Q: Here are the two sequences to work from, beginning with the target, the transcriptional regulator MraZ from Bacteroidota: MANIYGEYKVSMDAKGRLLVPADFCKQLPETERTRFHVKITKVGSLTLYTETQWAQAEASLARLNPLKAKAMEFKRQFLDGYRTLEVDSANRILIPKNLQDAAGLNKDIVFWAMGDQVEIWDAARKEAYMQSLSEDIELTDDLFS
And this is the starting binder, a 65-residue minibinder: MSPIERAFDEMNGVDPKSVKKGIKILRQFLKDAAEGKVKATEYEVSFAQVYTHTLIEFYEFLLAQ

The two are predicted to dock like this:
Amino acid sequence: MANIYGEYKVSMDAKGRLLVPADFCKQLPETERTRFHVKITKVGSLTLYTETQWAQAEASLARLNPLKAKAMEFKRQFLDGYRTLEVDSANRILIPKNLQDAAGLNKDIVFWAMGDQVEIWDAARKEAYMQSLSEDIELTDDLFS
Amino acid sequence: MSPIERAFDEMNGVDPKSVKKGIKILRQFLKDAAEGKVKATEYEVSFAQVYTHTLIEFYEFLLAQ
Repeated sequence: MANIYGEYKVSMDAKGRLLVPADFCKQLPETERTRFHVKITKVGSLTLYTETQWAQAEASLARLNPLKAKAMEFKRQFLDGYRTLEVDSANRILIPKNLQDAAGLNKDIVFWAMGDQVEIWDAARKEAYMQSLSEDIELTDDLFS
Repeated sequence: MSPIERAFDEMNGVDPKSVKKGIKILRQFLKDAAEGKVKATEYEVSFAQVYTHTLIEFYEFLLAQ
């Protein structure tokens, strides 16, 4: 998954099925093409993980002290909307209805690969998010100083 | 101790300062690996990337408390 970039547009049908973009998928090792893990983000998209990336996320969560109330509360938030999505023989995934609603997914979908992560967005929502982002840039500078 | 292990050690605290230190350690490692200043496998780079994103979510969660 590391160093995959680009926006890959697809259409979702009324049932929530969409093709995994072929140009995205062929950049993955073959062992990473059959199942994906998704969860809800705070900004109204879904994060997409491969099998290896999800194992790394689980290892990261396992290092949080489970006896600390804040670590448990975070784990619940982190796993909000978590689902495994199997790729079928037609290279489609089915997005469950609750995730369609949470991310506002409606027909025009974008897989947005940013090198170190991949998100699934409703196309219109992504446009609105990008327009708002310039207003919030200073809120993230704290992590870069 | 590896940068990933050092970030784990900082994370034993559940306070924003400790988590922010862990994030900084991982970001420096990723920068150094990208510039060829340290040797890193693809797995180590991927793990550091995933861990960084997990810690950023944790940091934001802690600040919202």
Where do they meet?

A: Mostly along the binder's third helix. It lies against target helices that offer greasy or small residues (A57, A59, L61, A71, F74, F78) among polar and charged ones (Q53, Q56, R63, K70, E73). Nearby are the target's K39 and K42, and loop residues such as N3, L64 and D116. The binder's first helix reaches R63 and L64. Nothing here is measured: the structures are modelled, and each change in binding is a computer model's judgement of a predicted interface.

Q: Take a double mutant first: F8->M and I23->F. F8, on helix 1, rests on the target's R63, while I23, on helix 2, only grazes the target's L143. What happens?

A: The pair is predicted to weaken binding, so the running best is still the starting design. M8 stays against R63, and F23 gains contact with the target's L143 and F144. The binder's D9 also forms a salt bridge with R63, though R27 lets go of L143. The contacts don't explain the loss, and neither mutation can be singled out.

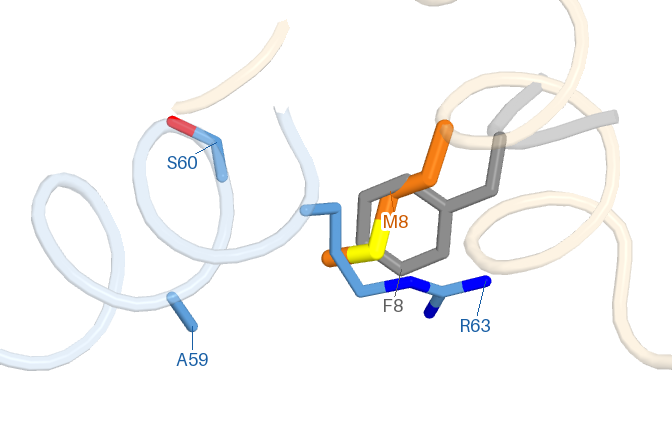
F8->M near the target's A59, S60 and R63, with the old side chain in gray, the new one in orange and the target's residues in blue. These views use one predicted model apiece and draw its polar contacts as dashes; the discussion ignores those that don't recur across predictions.

Q: Next, S46->T, on helix 3. S46 hydrogen-bonds to the target's Q56. Does threonine, which also has a hydroxyl, do the same job?

A: No: predicted affinity falls sharply, and the mutation is dropped. T46 makes only slight contact with the target's M1 and Q56, and the hydrogen bond is gone. Elsewhere, the binder's R27 loses its hold on L143 and Y43 its contact with T52. Threonine's extra methyl group may simply fit poorly here.

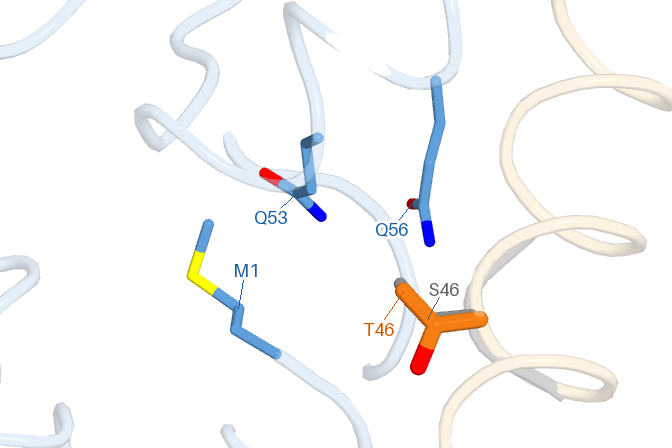
S46->T beside the target's M1, Q53 and Q56.

Q: Now P3->A with T54->I. P3 has no steady contact with the target. T54, on helix 3, touches the target's S60, F74 and F78. How does the pair do?

A: Computed binding goes up, and this double mutant becomes the running best. I54 keeps F74 and F78 and trades S60 for A57, while the binder's F58 now reaches A71. This comes despite losses on helix 2, including K20's salt bridge with the target's D142. A greasy side chain plausibly suits the two phenylalanines better than threonine does, but the mutations were made together, so P3->A may contribute.

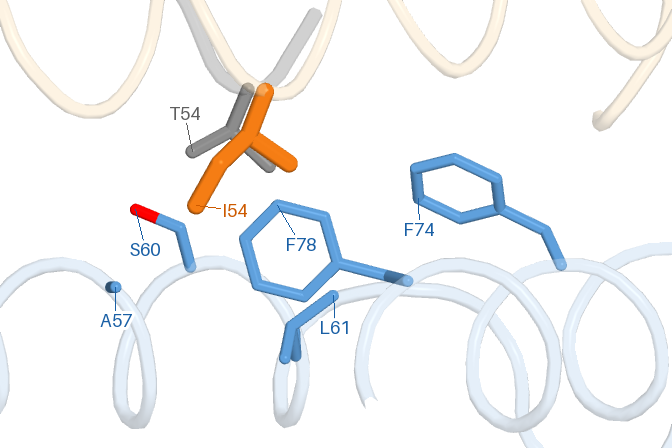
T54->I among the target's A57, S60, L61, F74 and F78.

Q: On that new background, Y51->L. Y51 sits on helix 3 against the target's S60. Can a smaller, non-aromatic residue replace it?

A: It can. The mutant is superior by the score and becomes the running best. L51 barely reaches S60, but the binder's F8 now touches that serine as well as R63. Perhaps the smaller side chain leaves room for F8, though the contacts alone don't settle it.

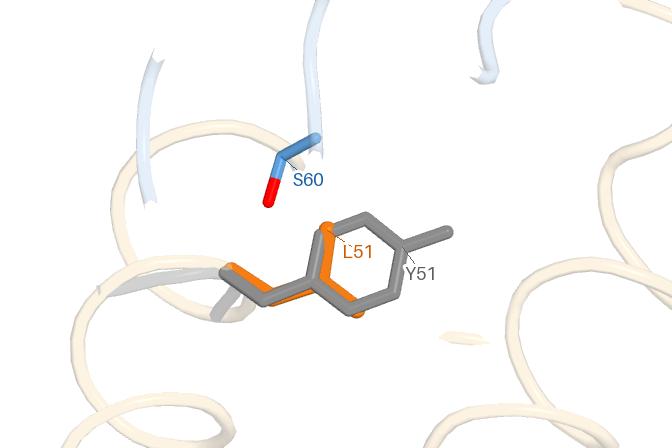
Y51->L beside the target's S60.

Q: Then Y43->F plus F61->Y, both on helix 3. Y43 touches the target's T52 and Q56, and its backbone hydrogen-bonds to Q56. F61 lies against K70, E73, F74 and Q77. One loses a hydroxyl and the other gains one. What is the result?

A: The modelled interaction gets weaker, and the running best stands. F43 keeps Q56 but loses T52 and the backbone hydrogen bond. Y61 keeps all four of its neighbours and adds a hydrogen bond to the target's E73. The visible losses are at 43, but the pair can't be separated, so that is only a hint.

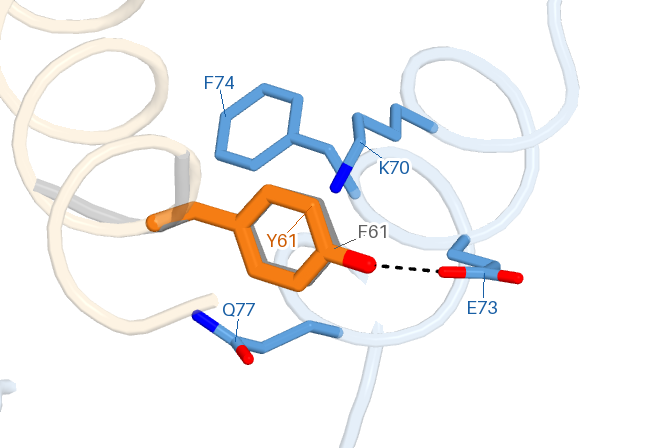
F61->Y among the target's K70, E73, F74 and Q77.

Q: What about E42->Y with F58->I? On helix 3, E42 lightly touches the target's M1 and A2, and F58 covers L64, A71 and F74.

A: Predicted affinity hardly moves, and the mutant is not carried forward. Y42 settles on A2. I58 keeps F74 but gives up L64 and A71, as expected of a smaller side chain. On helix 1, the binder's M11 gains R63, and N12 hydrogen-bonds to the backbone of N65. Gains and losses may offset each other.

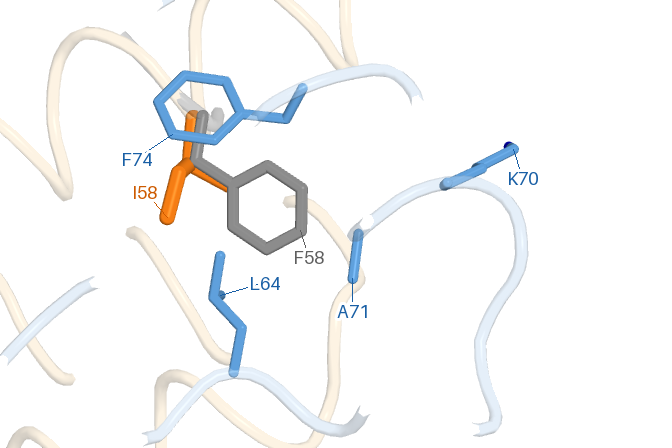
F58->I near the target's L64, K70, A71 and F74.

Q: The same F58->I comes next with a different partner, F47->E. F47, on helix 3, lies on the target's Q56 and A59. Does the partner matter?

A: This pair is predicted to weaken binding, so the running best is unchanged. E47 only brushes Q56, and I58 again keeps just F74. The binder also loses Q49's hydrogen bond to N3, E60's salt bridge with K42 and F61's contact with K70. Since F58->I was roughly neutral in its earlier pairing, the charge at 47 is the likelier problem, though this mutant doesn't prove it.

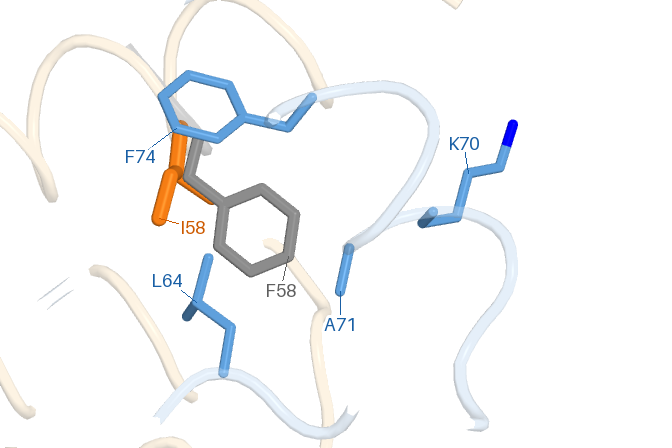
F58->I, here made together with F47->E, near the target's L64, K70, A71 and F74.

Q: A single mutation now: H53->N. H53 is on helix 3, against the target's Q117.

A: It scores level with the running best, which is kept. N53 hydrogen-bonds to Q117 where the histidine rested against it. Swapping one polar residue for another at a polar spot plausibly changes little.

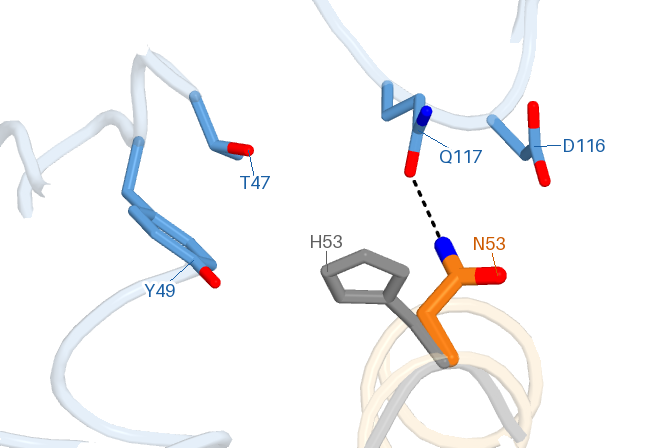
H53->N near the target's T47, Y49, D116 and Q117.

Q: Back to position 47, this time alone: F47->D, replacing the phenylalanine that covers the target's Q56 and A59.

A: This mutant is inferior by the score and is set aside. D47 still touches Q56 but not A59. The binder's I54 picks up L61, while M11 loses L64. With no partner mutation to blame, the likely reason is that a short, charged side chain can't replace a large greasy one against the alanine.

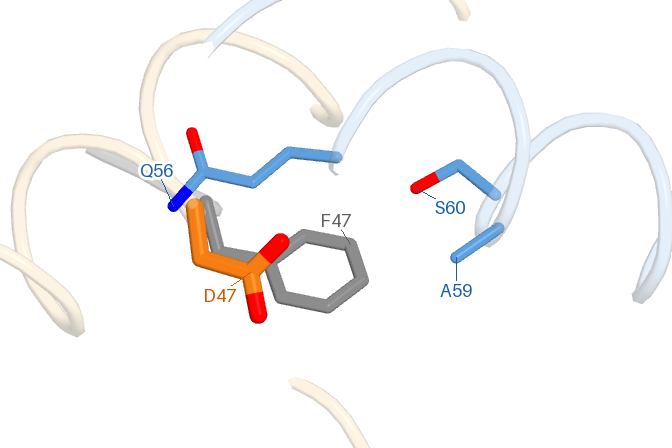
F47->D beside the target's Q56, A59 and S60.

Q: V50->Y adds bulk instead. V50, on helix 3, nestles against the target's Q53, Q56 and A57. Could a tyrosine do more?

A: It makes more bonds, yet computed binding goes down, and valine stays. Y50 touches the target's Y49, Q53 and D116, hydrogen-bonding to Q53 and to the backbone of D116, but it leaves Q56 and A57. Meanwhile, the binder's Y43 loses T52 and its backbone bond to Q56, and Q49 loses its bond to N3. The larger ring probably disturbs its neighbours.

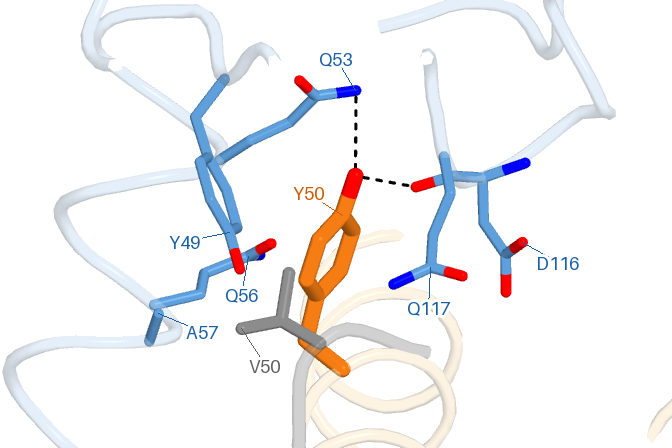
V50->Y among the target's Y49, Q53, Q56, A57, D116 and Q117.

Q: Next, Y43->W together with L51->R. Y43 touches the target's T52 and Q56, with a backbone hydrogen bond to Q56, and L51 just grazes S60.

A: The pair is predicted to weaken binding, and the running best holds. W43 keeps Q56 and the backbone bond but loses T52. R51 gains a hydrogen bond to S60, while the binder's E5 loses its salt bridge with the target's R63. A new positive charge in an area that already has R63 may be unwelcome, but the two mutations can't be told apart.

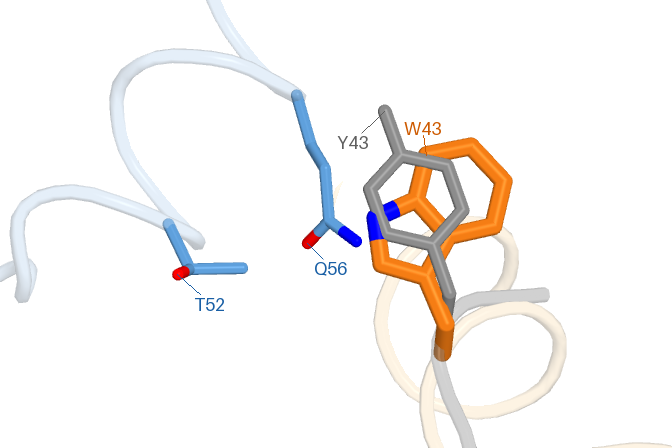
Y43->W beside the target's T52 and Q56.

Q: M11->S shrinks a helix 1 residue that touches the target's L64. Is that contact needed?

A: Apparently not: the score is about the same, so the running best is retained. S11 has no steady contact with the target, while the backbone of the binder's N12 now hydrogen-bonds to N65. The methionine's contact probably contributes little.

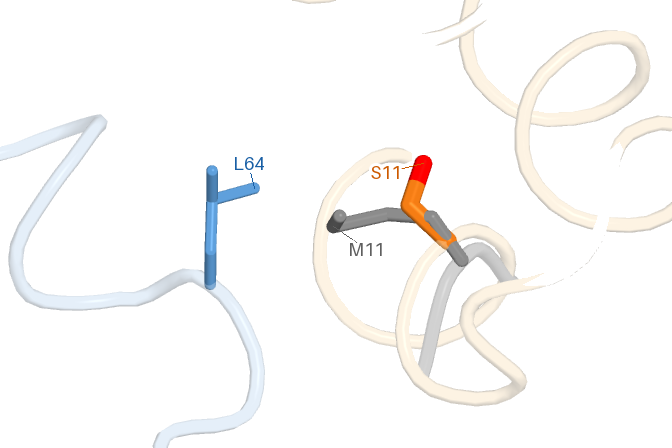
M11->S near the target's L64.

Q: Two changes on helix 1: E5->Y and F8->P. E5 forms a salt bridge with the target's R63, and F8 touches S60 and R63.

A: Predicted affinity drops a long way, and the pair is rejected. Y5 hardly meets R63, and P8 keeps R63 but not S60. The binder's D9 does form its own salt bridge with R63, which evidently isn't enough. Proline tends to disrupt helices, a plausible cause, but the lost charge pair at E5 may matter too.

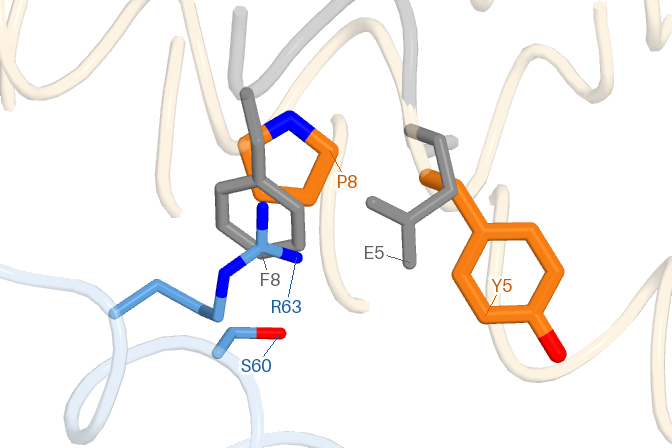
F8->P and E5->Y near the target's S60 and R63.

Q: F58->W tests a larger aromatic at the helix 3 position that covers the target's L64, A71 and F74.

A: There is no real change in the modelled interaction, and phenylalanine stays. W58 keeps all three neighbours and adds K70. The extra contact brings no predicted benefit, perhaps because the phenylalanine already covers the greasy part of the site.

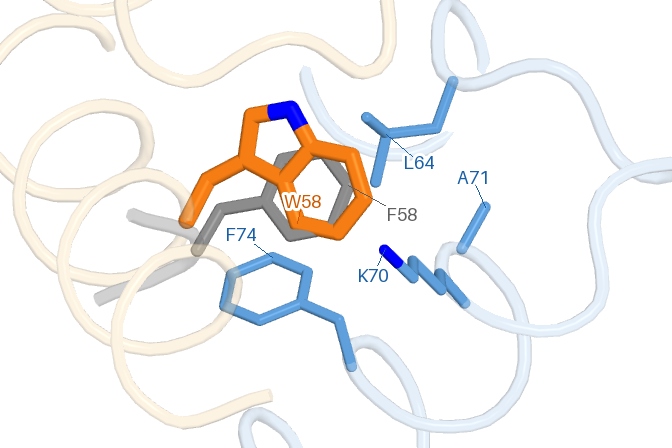
F58->W among the target's L64, K70, A71 and F74.

Q: F61->E puts an acid where a phenylalanine touches the target's K70, E73, F74 and Q77. With lysines nearby, does the charge pay off?

A: Not by the prediction: the modelled interaction gets weaker, and the mutation is discarded. E61 forms a salt bridge with the target's K42 but loses all four old contacts, and the binder's E60 loses its own salt bridge with K42. One charge pair seems to replace another, at the cost of the aromatic contact.

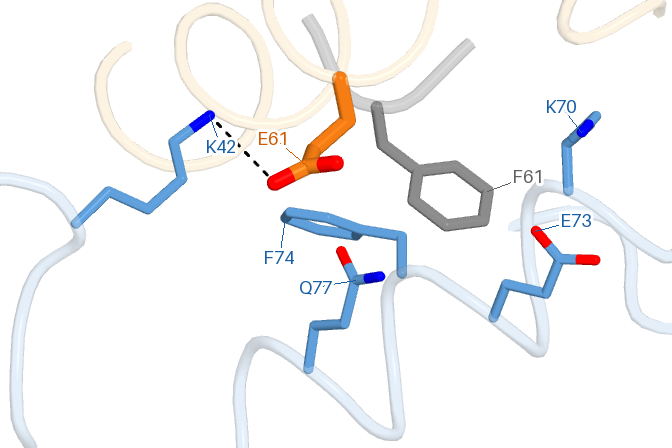
F61->E near the target's K42, K70, E73, F74 and Q77.

Q: And N12->K, on helix 1, where the asparagine only lightly touches the target's N65?

A: Predicted affinity stays about level, so the running best is untouched. K12 has no steady contact with the target, and the binder's M11 loses L64. Little was held here, so little seems to be lost.

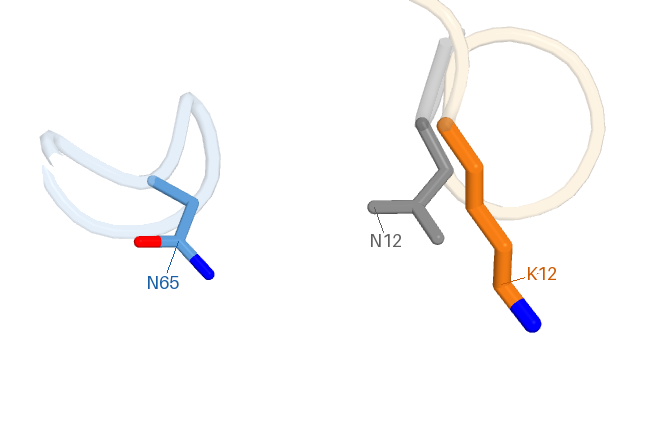
N12->K near the target's N65.

Q: Position 51 again, now alone: L51->Q, with the leucine just grazing the target's S60.

A: The glutamine is predicted to weaken binding, and leucine remains. Q51 grazes S60 just as before, so the contacts don't show why. The position may simply favor a greasy side chain over a polar one.

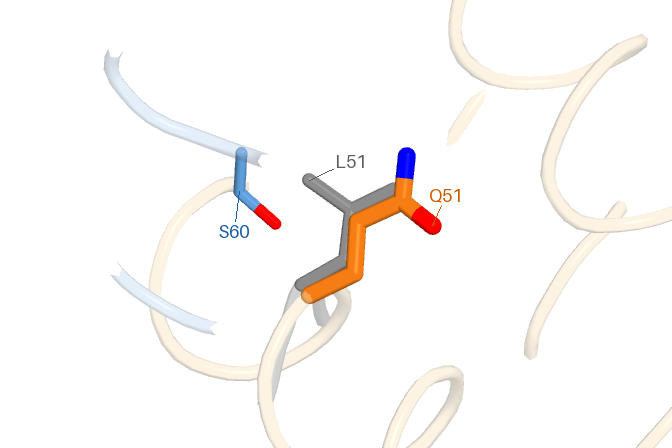
L51->Q beside the target's S60.

Q: Finally, M1->Q, at the binder's very first residue, which has no steady contact with the target. Can it matter?

A: By the prediction, yes: binding is computed to strengthen, and this mutant becomes the running best. Q1 doesn't touch the target either. On helix 1, M11 gains R63, and N12 hydrogen-bonds to the backbones of R63 and N65. Those same gains appeared with V50->Y, which scored worse, so they can't be the whole explanation.

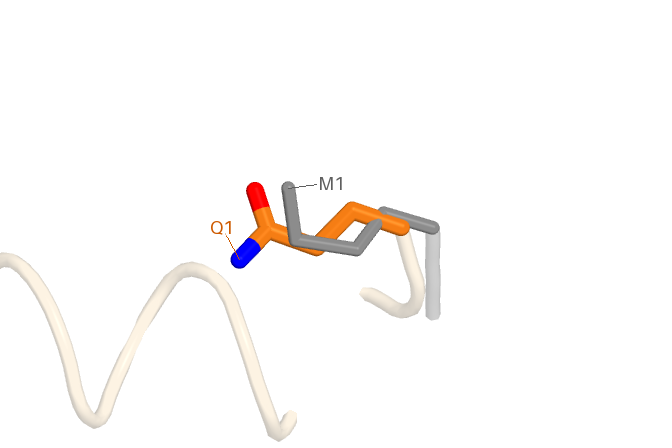
M1->Q at the start of the binder, with no target residue close enough to be drawn.

Q: So which design ends up best, and what does it carry?

A: The last mutant, with M1->Q, P3->A, Y51->L and T54->I. It is predicted to bind far better than the starting design, though whether it really binds is unknown. Final sequence: QSAIERAFDEMNGVDPKSVKKGIKILRQFLKDAAEGKVKATEYEVSFAQVLTHILIEFYEFLLAQ

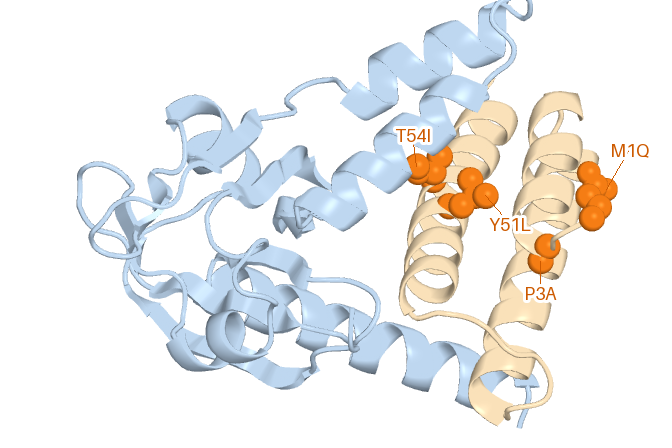
The whole final complex, with the target in pale blue, the binder in pale orange and the side chains that differ from the start as orange spheres.

Q: What does this target want from a binder?

A: The predictions favor a third helix with a greasy face. Position 47 wants a phenylalanine over the target's Q56 and A59: aspartate alone scores worse, as does glutamate in a pair. Position 61 also favors phenylalanine over glutamate, while tyrosine there is unresolved. Position 54 appears to suit isoleucine, against A57, F74 and F78, though it arrived with P3->A. Position 51 favors leucine over tyrosine or glutamine, and arginine fared poorly in a pair.

Size matters too. Position 50 favors a compact valine over tyrosine, and position 46 a serine, bonded to the target's Q56, over threonine. Position 58 is more forgiving: tryptophan scores level, as does isoleucine in one of its two pairs. Positions 11, 12 and 53 tolerate the single changes tried.

Acids do have a place: in the final model, E57 pairs with the target's K39, E60 with K42 and E5 with R63. None was tested alone, so their worth is an inference. Y43 and F8 were changed only in pairs, all of which scored worse, so keeping them is the cautious choice. What to avoid is an acid in place of a phenylalanine at 47 or 61, added bulk at 46 or 50, and a polar residue at 51. New contacts alone are a poor guide, since several mutants gained some and still scored worse.